# Fitting a helical minibinder to a 4-vinyl reductase domain protein

How can a small, soluble protein cover a patch of methionines and aromatic rings while also satisfying the serines, lysines and exposed backbone around it? Oily side chains gain from burial, whereas polar groups need partners to replace the water they lose. This is the problem posed by a site on the 4-vinyl reductase 4VR domain-containing protein from a Candidatus Firestonebacteria bacterium. All structures and binding effects here are predicted by computation, and none is measured.

Target sequence: MPADNSNIKGSCIKSVCEFVKADAGEQKWQQIIEKLPALDRAAFFGVILPSKWYPIESYFNLLREIEKQIGGAARPDLGIEIGKKIIADGLNSFYRMMMGILNTSWILTKAPSLWKMYFDKETLTILHVSDGRLEVKIDTPLDPPKMYCCAVMGGILQALESSGGRQCRGQEVKCRANHEACCEYHLTWQMK

Starting binder, 64 residues: SELQELLDELREEGNEFGDYVIFFVENGITGDQLEIILKRFAKEFSKEEYEIIERIIKYLKENE

Structure prediction before any mutation:
Amino acid sequence: MPADNSNIKGSCIKSVCEFVKADAGEQKWQQIIEKLPALDRAAFFGVILPSKWYPIESYFNLLREIEKQIGGAARPDLGIEIGKKIIADGLNSFYRMMMGILNTSWILTKAPSLWKMYFDKETLTILHVSDGRLEVKIDTPLDPPKMYCCAVMGGILQALESSGGRQCRGQEVKCRANHEACCEYHLTWQMK
Amino acid sequence: SELQELLDELREEGNEFGDYVIFFVENGITGDQLEIILKRFAKEFSKEEYEIIERIIKYLKENE
Repeated sequence: MPADNSNIKGSCIKSVCEFVKADAGEQKWQQIIEKLPALDRAAFFGVILPSKWYPIESYFNLLREIEKQIGGAARPDLGIEIGKKIIADGLNSFYRMMMGILNTSWILTKAPSLWKMYFDKETLTILHVSDGRLEVKIDTPLDPPKMYCCAVMGGILQALESSGGRQCRGQEVKCRANHEACCEYHLTWQMK
Repeated sequence: SELQELLDELREEGNEFGDYVIFFVENGITGDQLEIILKRFAKEFSKEEYEIIERIIKYLKENE
């Protein structure tokens, strides 16, 4: 698959920008951007447009630099925190629009299509769902950094928590960043 | 198609709420449902975006 055709929605990047500014300040955000390759800097320079598609390689480079400058062993959950911010922002807006108009059961059957709103070349597959258990596979066309995989898990955890799940826990059992075939996540929660 | 052209116009506006409208239309929202959304979220749309969505609503009602 051609690597340069995979994109991420700008709303995700905007949430990451907001997270970093709140966590480490505006100056740190600028220091992170300044270290990116020139093409990637140009992608994120100025206003990040929520509905625009951005190259996923640029997003991966952004996450690598975030890990380098504010991550590491002192911040083992940084990727999860970022993923939770992204999904909390997205679900709040989406949920507000659909509430009281569309059947929520209908919306839940559209998880793979919802994923495509944010990642145009990735595929989300539900491998298993039962009371308090979810197994999900993500097929991405490029090898992601580990922080990306952590952020995906954080996002899924946030979606479960926002849907009423309690004590949500997740484990990535296969990881593309470790050169396995896909990213596979196993998640559990207590039903409300 | 005329609907696809309207959805493409809305997509080009770059509004996050417009993306949600596009998703709903692609997944079977009715014209009546979309009209409720447009009125409830009118402040989230520019005048041009509002007009595009009105045309989508009209199309949906005419083809239901």

The binder meets the target mainly through its second and third helices. Each variant is made from, and compared with, the best design so far, called the incumbent.

## Helix 2 and its neighbours

What follows from Phe23Met/Arg40Leu/Glu44Met? The binder's Phe23 lies among target Phe94, Lys110, Ser113, Leu114 and Met117. In helix 3, Arg40 hydrogen-bonds to the backbone of target Met99, and Glu44 grazes target Arg96.

Result: A predicted loss, with no reliable bound arrangement. Giving up the ring or the hydrogen bond could be responsible, but the swaps cannot be separated.

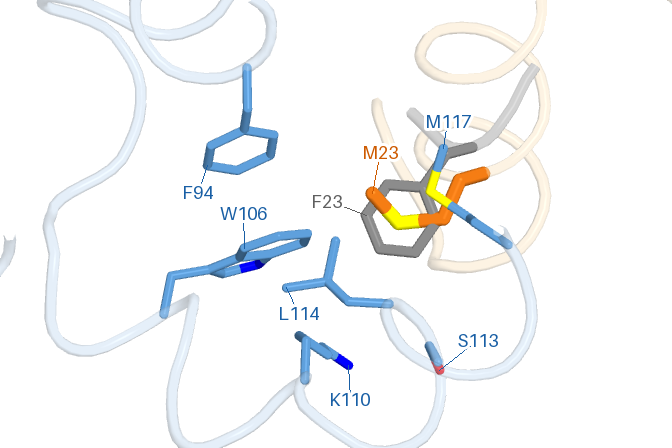
Phe23Met near target Phe94, Lys110 and Leu114, with the old side chain gray, the new one orange and target residues blue. In every panel, a dashed line is a polar contact in that particular model; the text follows the consensus of the predictions, so the two can differ.

What does Phe17Tyr do, adding a hydroxyl to a helix 2 ring that rests against target Ser93 and Met97?

Result: Predicted binding is essentially unchanged, so the incumbent stays. Tyr17 keeps Met97 and trades the Ser93 contact for a hydrogen bond to target Arg96, which may only repay the cost of displacing water.

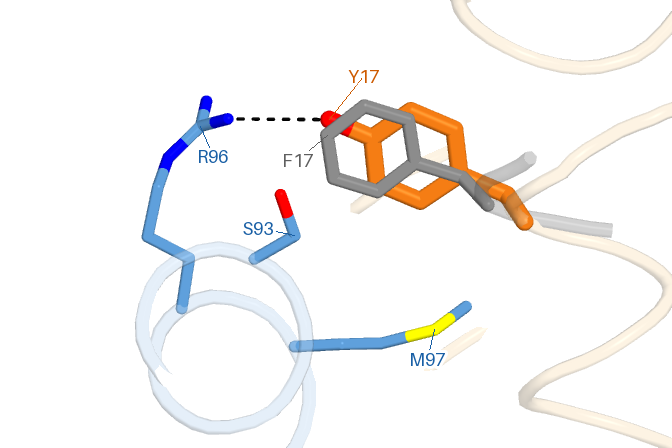
Phe17Tyr beside target Ser93, Arg96 and Met97.

How does Tyr20His/Phe23Gln/Asn27Ile fare? Along helix 2, Tyr20 covers target Ser93, Phe94, Met97 and Met117, Phe23 sits between target Phe94 and Leu114, and Asn27 meets target Trp106 and hydrogen-bonds to target Lys110.

Result: The variant is expected to be a weaker binder, and its placement is uncertain. Two large rings become more polar side chains, plausibly leaving the oily patch poorly covered.

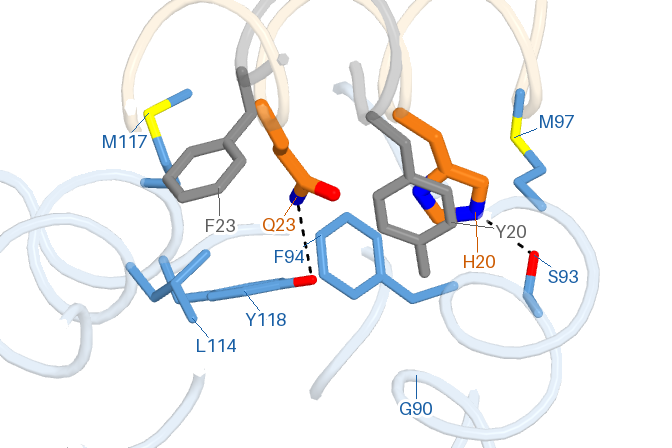
Tyr20His and Phe23Gln with target Phe94, Met97, Leu114 and Met117.

Does Val21Ile matter, at a helix 2 position that only brushes target Met97?

Result: There is no appreciable predicted change, and the swap is set aside. Ile21 reaches Met97 properly, and the binder's Asp19 settles against target Ser51. The extra carbon probably buries too little to count.

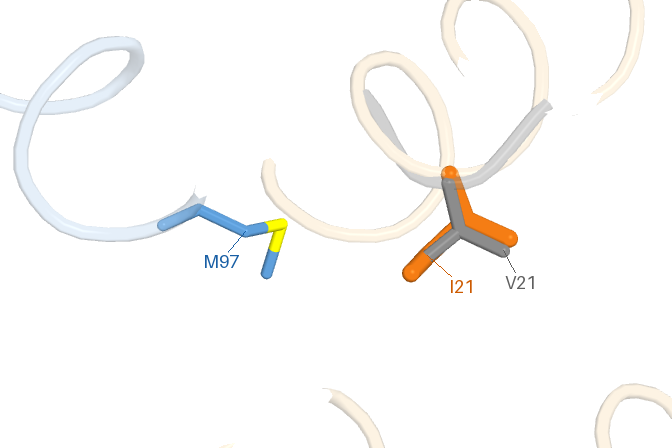
Val21Ile next to target Met97.

What comes of Asn15Ser/Tyr20Asn/Glu51Asp? Asn15, in the loop before helix 2, skims target Ser51, and Tyr20 spans target Ser93, Phe94, Met97 and Met117. The binder's Glu51, in helix 4, has no lasting contact.

Result: Predicted binding holds level, and the incumbent remains. Ser15 makes a backbone hydrogen bond to target Ser51, while Asp51 stays clear. Asn20 loses Met117 but keeps Phe94 and Met97 and hydrogen-bonds to Ser93, suggesting that this position can do without a ring.

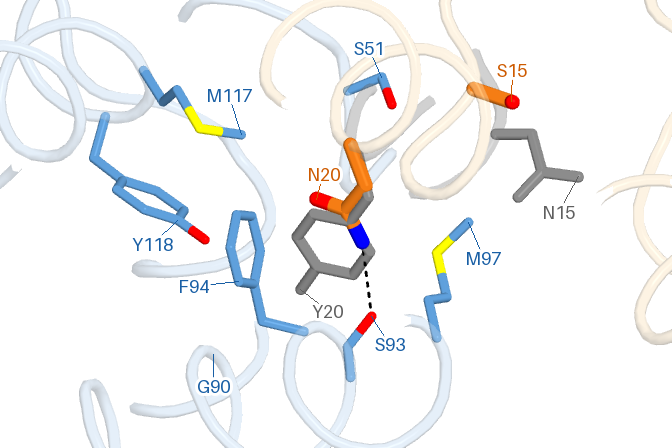
Tyr20Asn and Asn15Ser with target Ser51, Ser93, Phe94 and Met97.

And Asp19Glu/Tyr20Leu/Asn27Glu? Asp19 forms a salt bridge with target Lys9 and a hydrogen bond with target Ser51. Tyr20 covers the patch around target Phe94, and Asn27 hydrogen-bonds to target Lys110 beside Trp106.

Result: Neither gain nor loss is predicted, and nothing carries forward. Glu19 keeps the salt bridge but drops the hydrogen bond, and Leu20 reproduces the tyrosine's contacts. Glu27 pairs with Lys110 and hydrogen-bonds to target Ser113. The polar changes may offset one another.

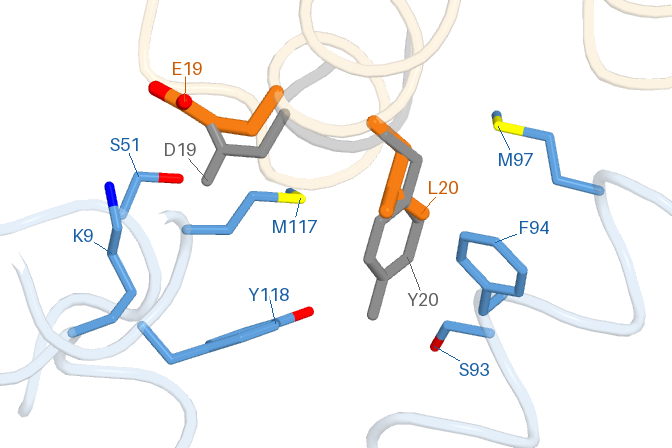
Tyr20Leu and Asp19Glu with target Lys9, Ser51, Phe94 and Met97.

What is the effect of Glu16Ile/Tyr20Glu/Phe41Asn? Glu16, early in helix 2, makes a backbone hydrogen bond to target Ser51. Tyr20 lies over target Ser93, Phe94, Met97 and Met117, and Phe41 in helix 3 leans on target Arg96 and Met97.

Result: This variant is expected to be a stronger binder and becomes the incumbent. Ile16 nestles against target Lys9, Pro50 and Ser51, Glu20 hydrogen-bonds to Ser93, and Asn41 to the backbone of Met97. The binder's Phe23 also reaches target Ile107 and its Asn27 bonds to target Ser113, though its Gln33 loses a hydrogen bond to the target's Ile101 backbone. Better matching of polar and nonpolar surfaces may explain the gain, but no swap can claim it alone.

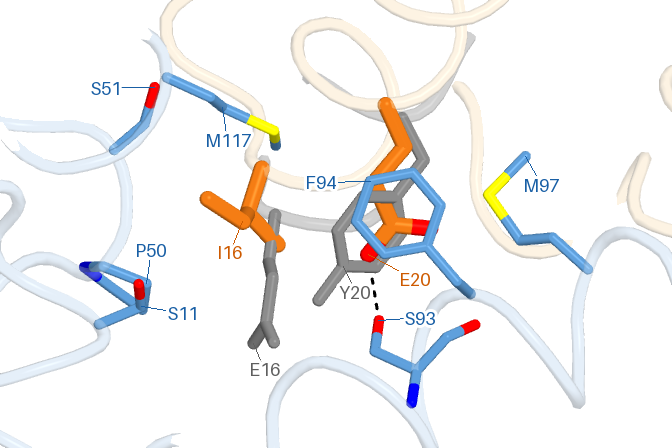
Tyr20Glu and Glu16Ile with target Pro50, Ser51, Ser93 and Phe94.

## The pocket between target Phe94 and Leu114

What happens with Phe23Leu alone? The incumbent's ring is surrounded by target Phe94, Trp106, Ile107, Lys110, Ser113 and Leu114.

Result: A large predicted loss, without a dependable binding geometry. Leucine is hydrophobic too, so the pocket probably needs the size and flat shape of the phenyl ring.

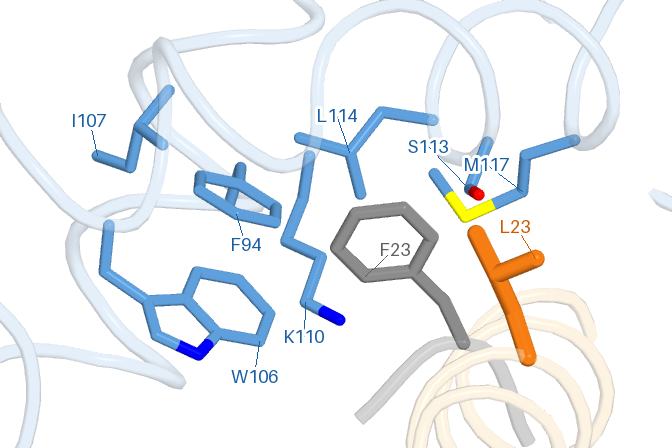
Phe23Leu among target Phe94, Trp106, Ile107 and Leu114.

How does Phe23Leu/Glu44Arg/Phe45Tyr compare? Phe23 occupies that pocket, Glu44 in helix 3 has no persistent partner, and Phe45 in the following loop just reaches target Met97.

Result: The variant is expected to be a much weaker binder, again with no trustworthy placement. Phe23Leu alone suffices for such a loss, and the other swaps do not rescue it.

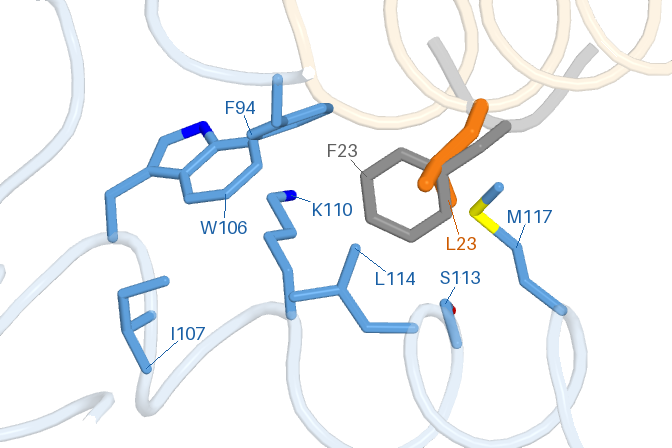
Phe23Leu with target Phe94, Lys110, Ser113 and Leu114.

What about Phe17Trp/Phe23Trp/Asn41Trp? Phe17 touches target Met97, Phe23 fills the pocket, and Asn41 hydrogen-bonds to the backbone of target Met97.

Result: The predicted loss is large, and the complex is poorly defined. The bulky indoles may crowd the interface, and Trp41 cannot supply asparagine's amide, but the individual effects are unknown.

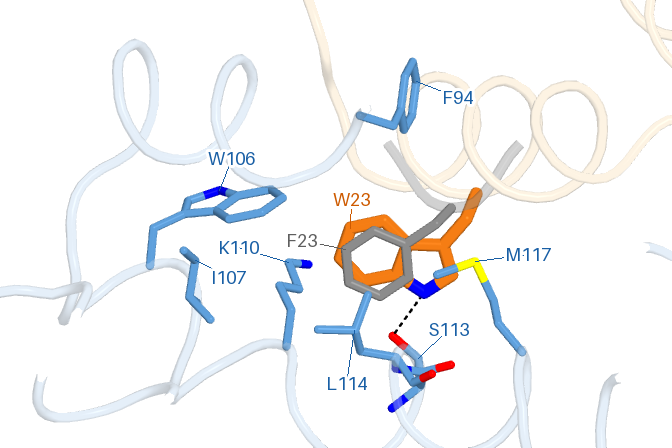
Phe23Trp with target Phe94, Trp106, Ile107 and Leu114.

## Helix 1 and the length of helix 2

What does Glu12Ala do, at a helix 1 position with no stable target contact?

Result: A predicted gain, making this the incumbent. Ala12 has no lasting contact either, and the binder's Glu20 slips away from target Met97, so the contacts do not explain the outcome. Alanine's preference for helices might help the binder hold its shape.

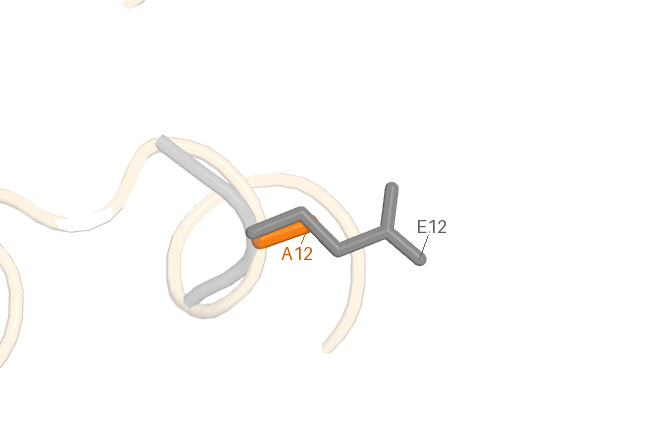
Glu12Ala, with no target residue near enough to be drawn.

How does the binder respond to Asn27Tyr? Late in helix 2, the asparagine lies against target Trp106 and Lys110 and hydrogen-bonds to target Ser113.

Result: It is expected to be a far weaker binder. Tyr27 keeps these partners and the hydrogen bond, but the binder's Asp19 loses its bond to target Ser51, and its Ile29 leaves target Leu102. The rigid ring may shift the binder, so that a good local fit costs contacts elsewhere.

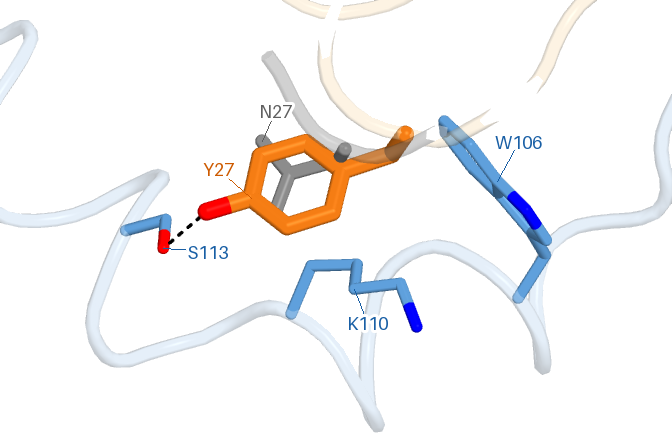
Asn27Tyr beside target Trp106, Lys110 and Ser113.

What follows from Phe17Asn/Glu20Asp/Asn27Thr? Phe17 rests on target Met97, Glu20 hydrogen-bonds to target Ser93 beside Phe94, and Asn27 hydrogen-bonds to target Ser113.

Result: A large predicted loss, with no convincing bound structure. All three replacements are short and form helices relatively poorly, so reduced reach and a less stable helix 2 are both possible causes.

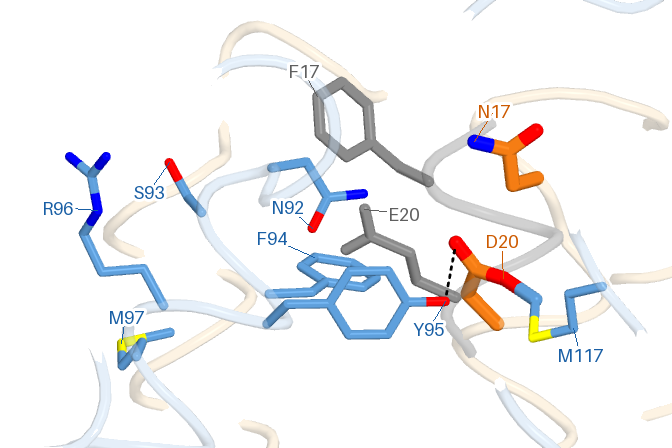
Glu20Asp and Phe17Asn with target Ser93, Phe94 and Met97.

How does Ile16His/Phe17Thr/Gln33His fare? Ile16 sits against target Lys9, Pro50 and Ser51, Phe17 against target Met97, and Gln33 in helix 3 against target Ile101.

Result: This variant is expected to be a much weaker binder. His16 has only a backbone hydrogen bond to Ser51, while Thr17 and His33 keep their partners. The binder's Glu20 and Phe45 gain contact with Met97. Losing isoleucine's nonpolar fit is a plausible cause, though it is not isolated.

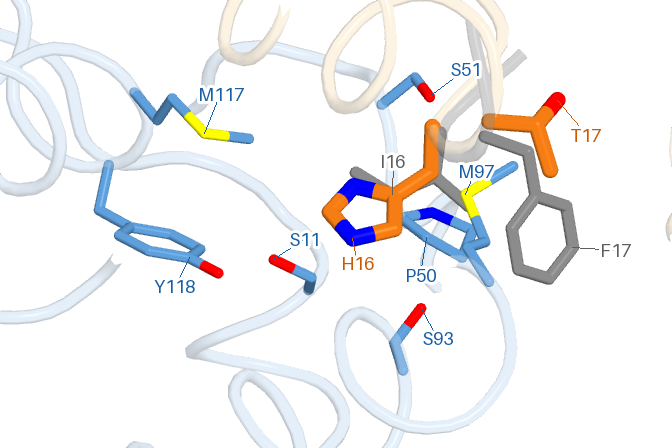
Ile16His and Phe17Thr with target Ser11, Pro50, Ser51 and Met97.

What comes of Phe17Tyr/Glu20Pro/Phe23Tyr? Phe17 contacts target Met97, Glu20 bonds to target Ser93, and Phe23 occupies the pocket beside target Phe94.

Result: A large loss is predicted, and the binder has no well-defined position. Phe17Tyr was neutral earlier, which points toward the other swaps. Proline breaks a helix's backbone hydrogen bonding, and Tyr23 may force a hydroxyl into oily surroundings.

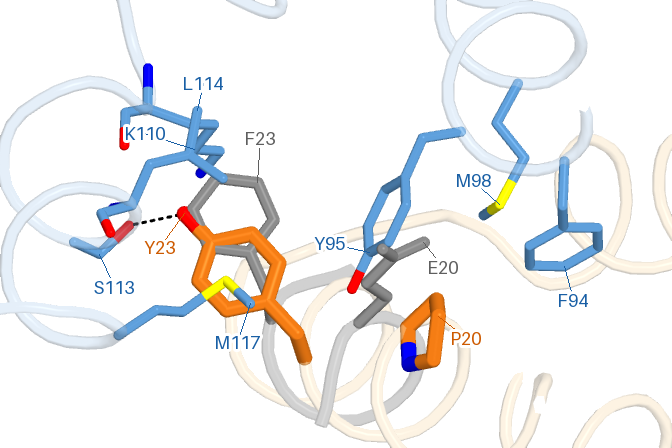
Phe23Tyr and Glu20Pro with target Phe94, Met98, Leu114 and Met117.

## Helices 2 and 3 around target Met97 and Ile101

What is the effect of Phe17His/Asn27Gln/Ile36Met? Phe17 touches target Met97, Asn27 meets target Trp106 and Lys110 while bonding to Ser113, and Ile36 in helix 3 touches target Ile101.

Result: The variant is expected to be a stronger binder and takes over as incumbent. Each new side chain keeps the old packing partners, although Gln27 drops the hydrogen bond. The binder's Ile16 gains target Ser11 and its Phe45 gains Met97, while its Ile37 loses target Met97 and Met98. These mixed changes give no clear explanation, but glutamine and methionine both suit helices better than the residues they replace.

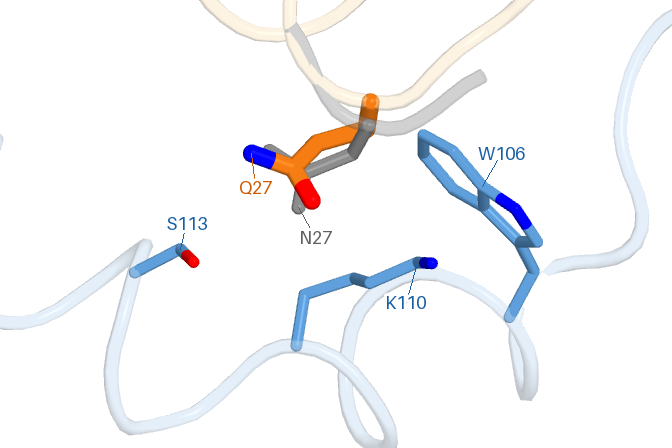
Asn27Gln beside target Trp106, Lys110 and Ser113.

How does His17Lys/Glu20Asn/Asn41Phe compare? His17 lies against target Met97, Glu20 bonds to target Ser93 beside Phe94, and Asn41 bonds to the backbone of target Met97.

Result: A large predicted loss. Lys17 finds no steady partner, Asn20 touches only Phe94, and Phe41 meets Met97 without a hydrogen bond. The binder's Gln27 gains a bond to target Lys110, but its Phe23 loses target Ile107 and Lys110, and its Phe24 loses target Leu102. Asn20 and Phe41 were tolerated together earlier, so the cause may be Lys17 or the changed surroundings.

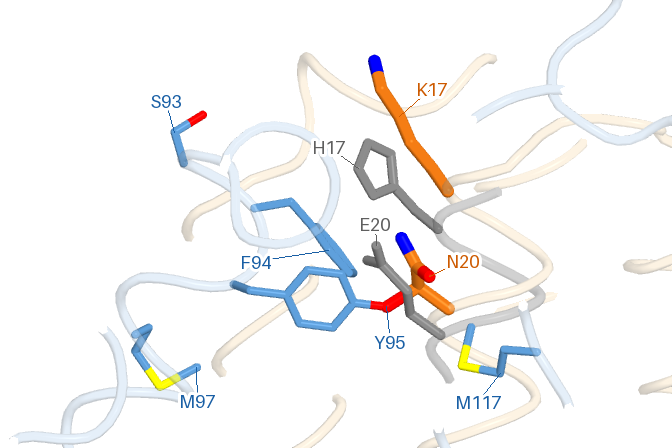
Glu20Asn and His17Lys with target Ser93, Phe94 and Met97.

## What this target asks of a binder

The best design carries Glu12Ala/Glu16Ile/Phe17His/Tyr20Glu/Asn27Gln/Ile36Met/Phe41Asn. It is expected to be a much stronger binder than the starting design, and its interface is modelled with confidence.

Final sequence: SELQELLDELRAEGNIHGDEVIFFVEQGITGDQLEMILKRNAKEFSKEEYEIIERIIKYLKENE

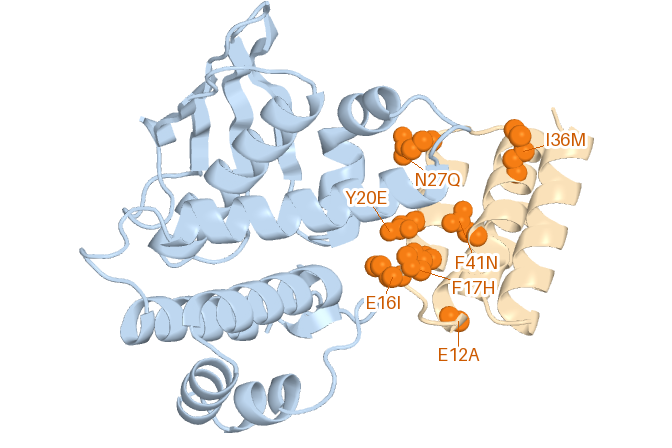
The final complex, with the target pale blue, the binder pale orange and side chains that differ from the start as orange spheres.

The predictions favor a hydrophobic centre on helix 2. The binder's Phe23 fills the pocket by target Phe94 and Leu114, and every variant replacing it is a predicted loss, although only leucine is tried alone. The binder's Phe24, never varied, covers target Phe94, Met97, Met98, Leu102 and Trp106.

Around this centre, they favor nonpolar Ile16 against target Pro50, an acid at binder position 19 for target Lys9, and a modest ring at 17 over target Met97. Position 20 tolerates several chemistries, with glutamate bonding to target Ser93 in the best design, and position 27 suits a flexible polar side chain. On helix 3, Gln33, Met36 and Ile37 surround target Ile101, while Arg40 and Asn41 hydrogen-bond to the target's backbone. Most of these preferences rest on combined swaps or unchanged contacts, so they are tentative. Alanine at 12 is favored on its own, away from the interface.

The predictions argue against replacing Phe23 or putting tyrosine at 27, and less directly against proline within helix 2 or several tryptophans at once. An added contact is not enough for a predicted gain, especially if contacts elsewhere give way.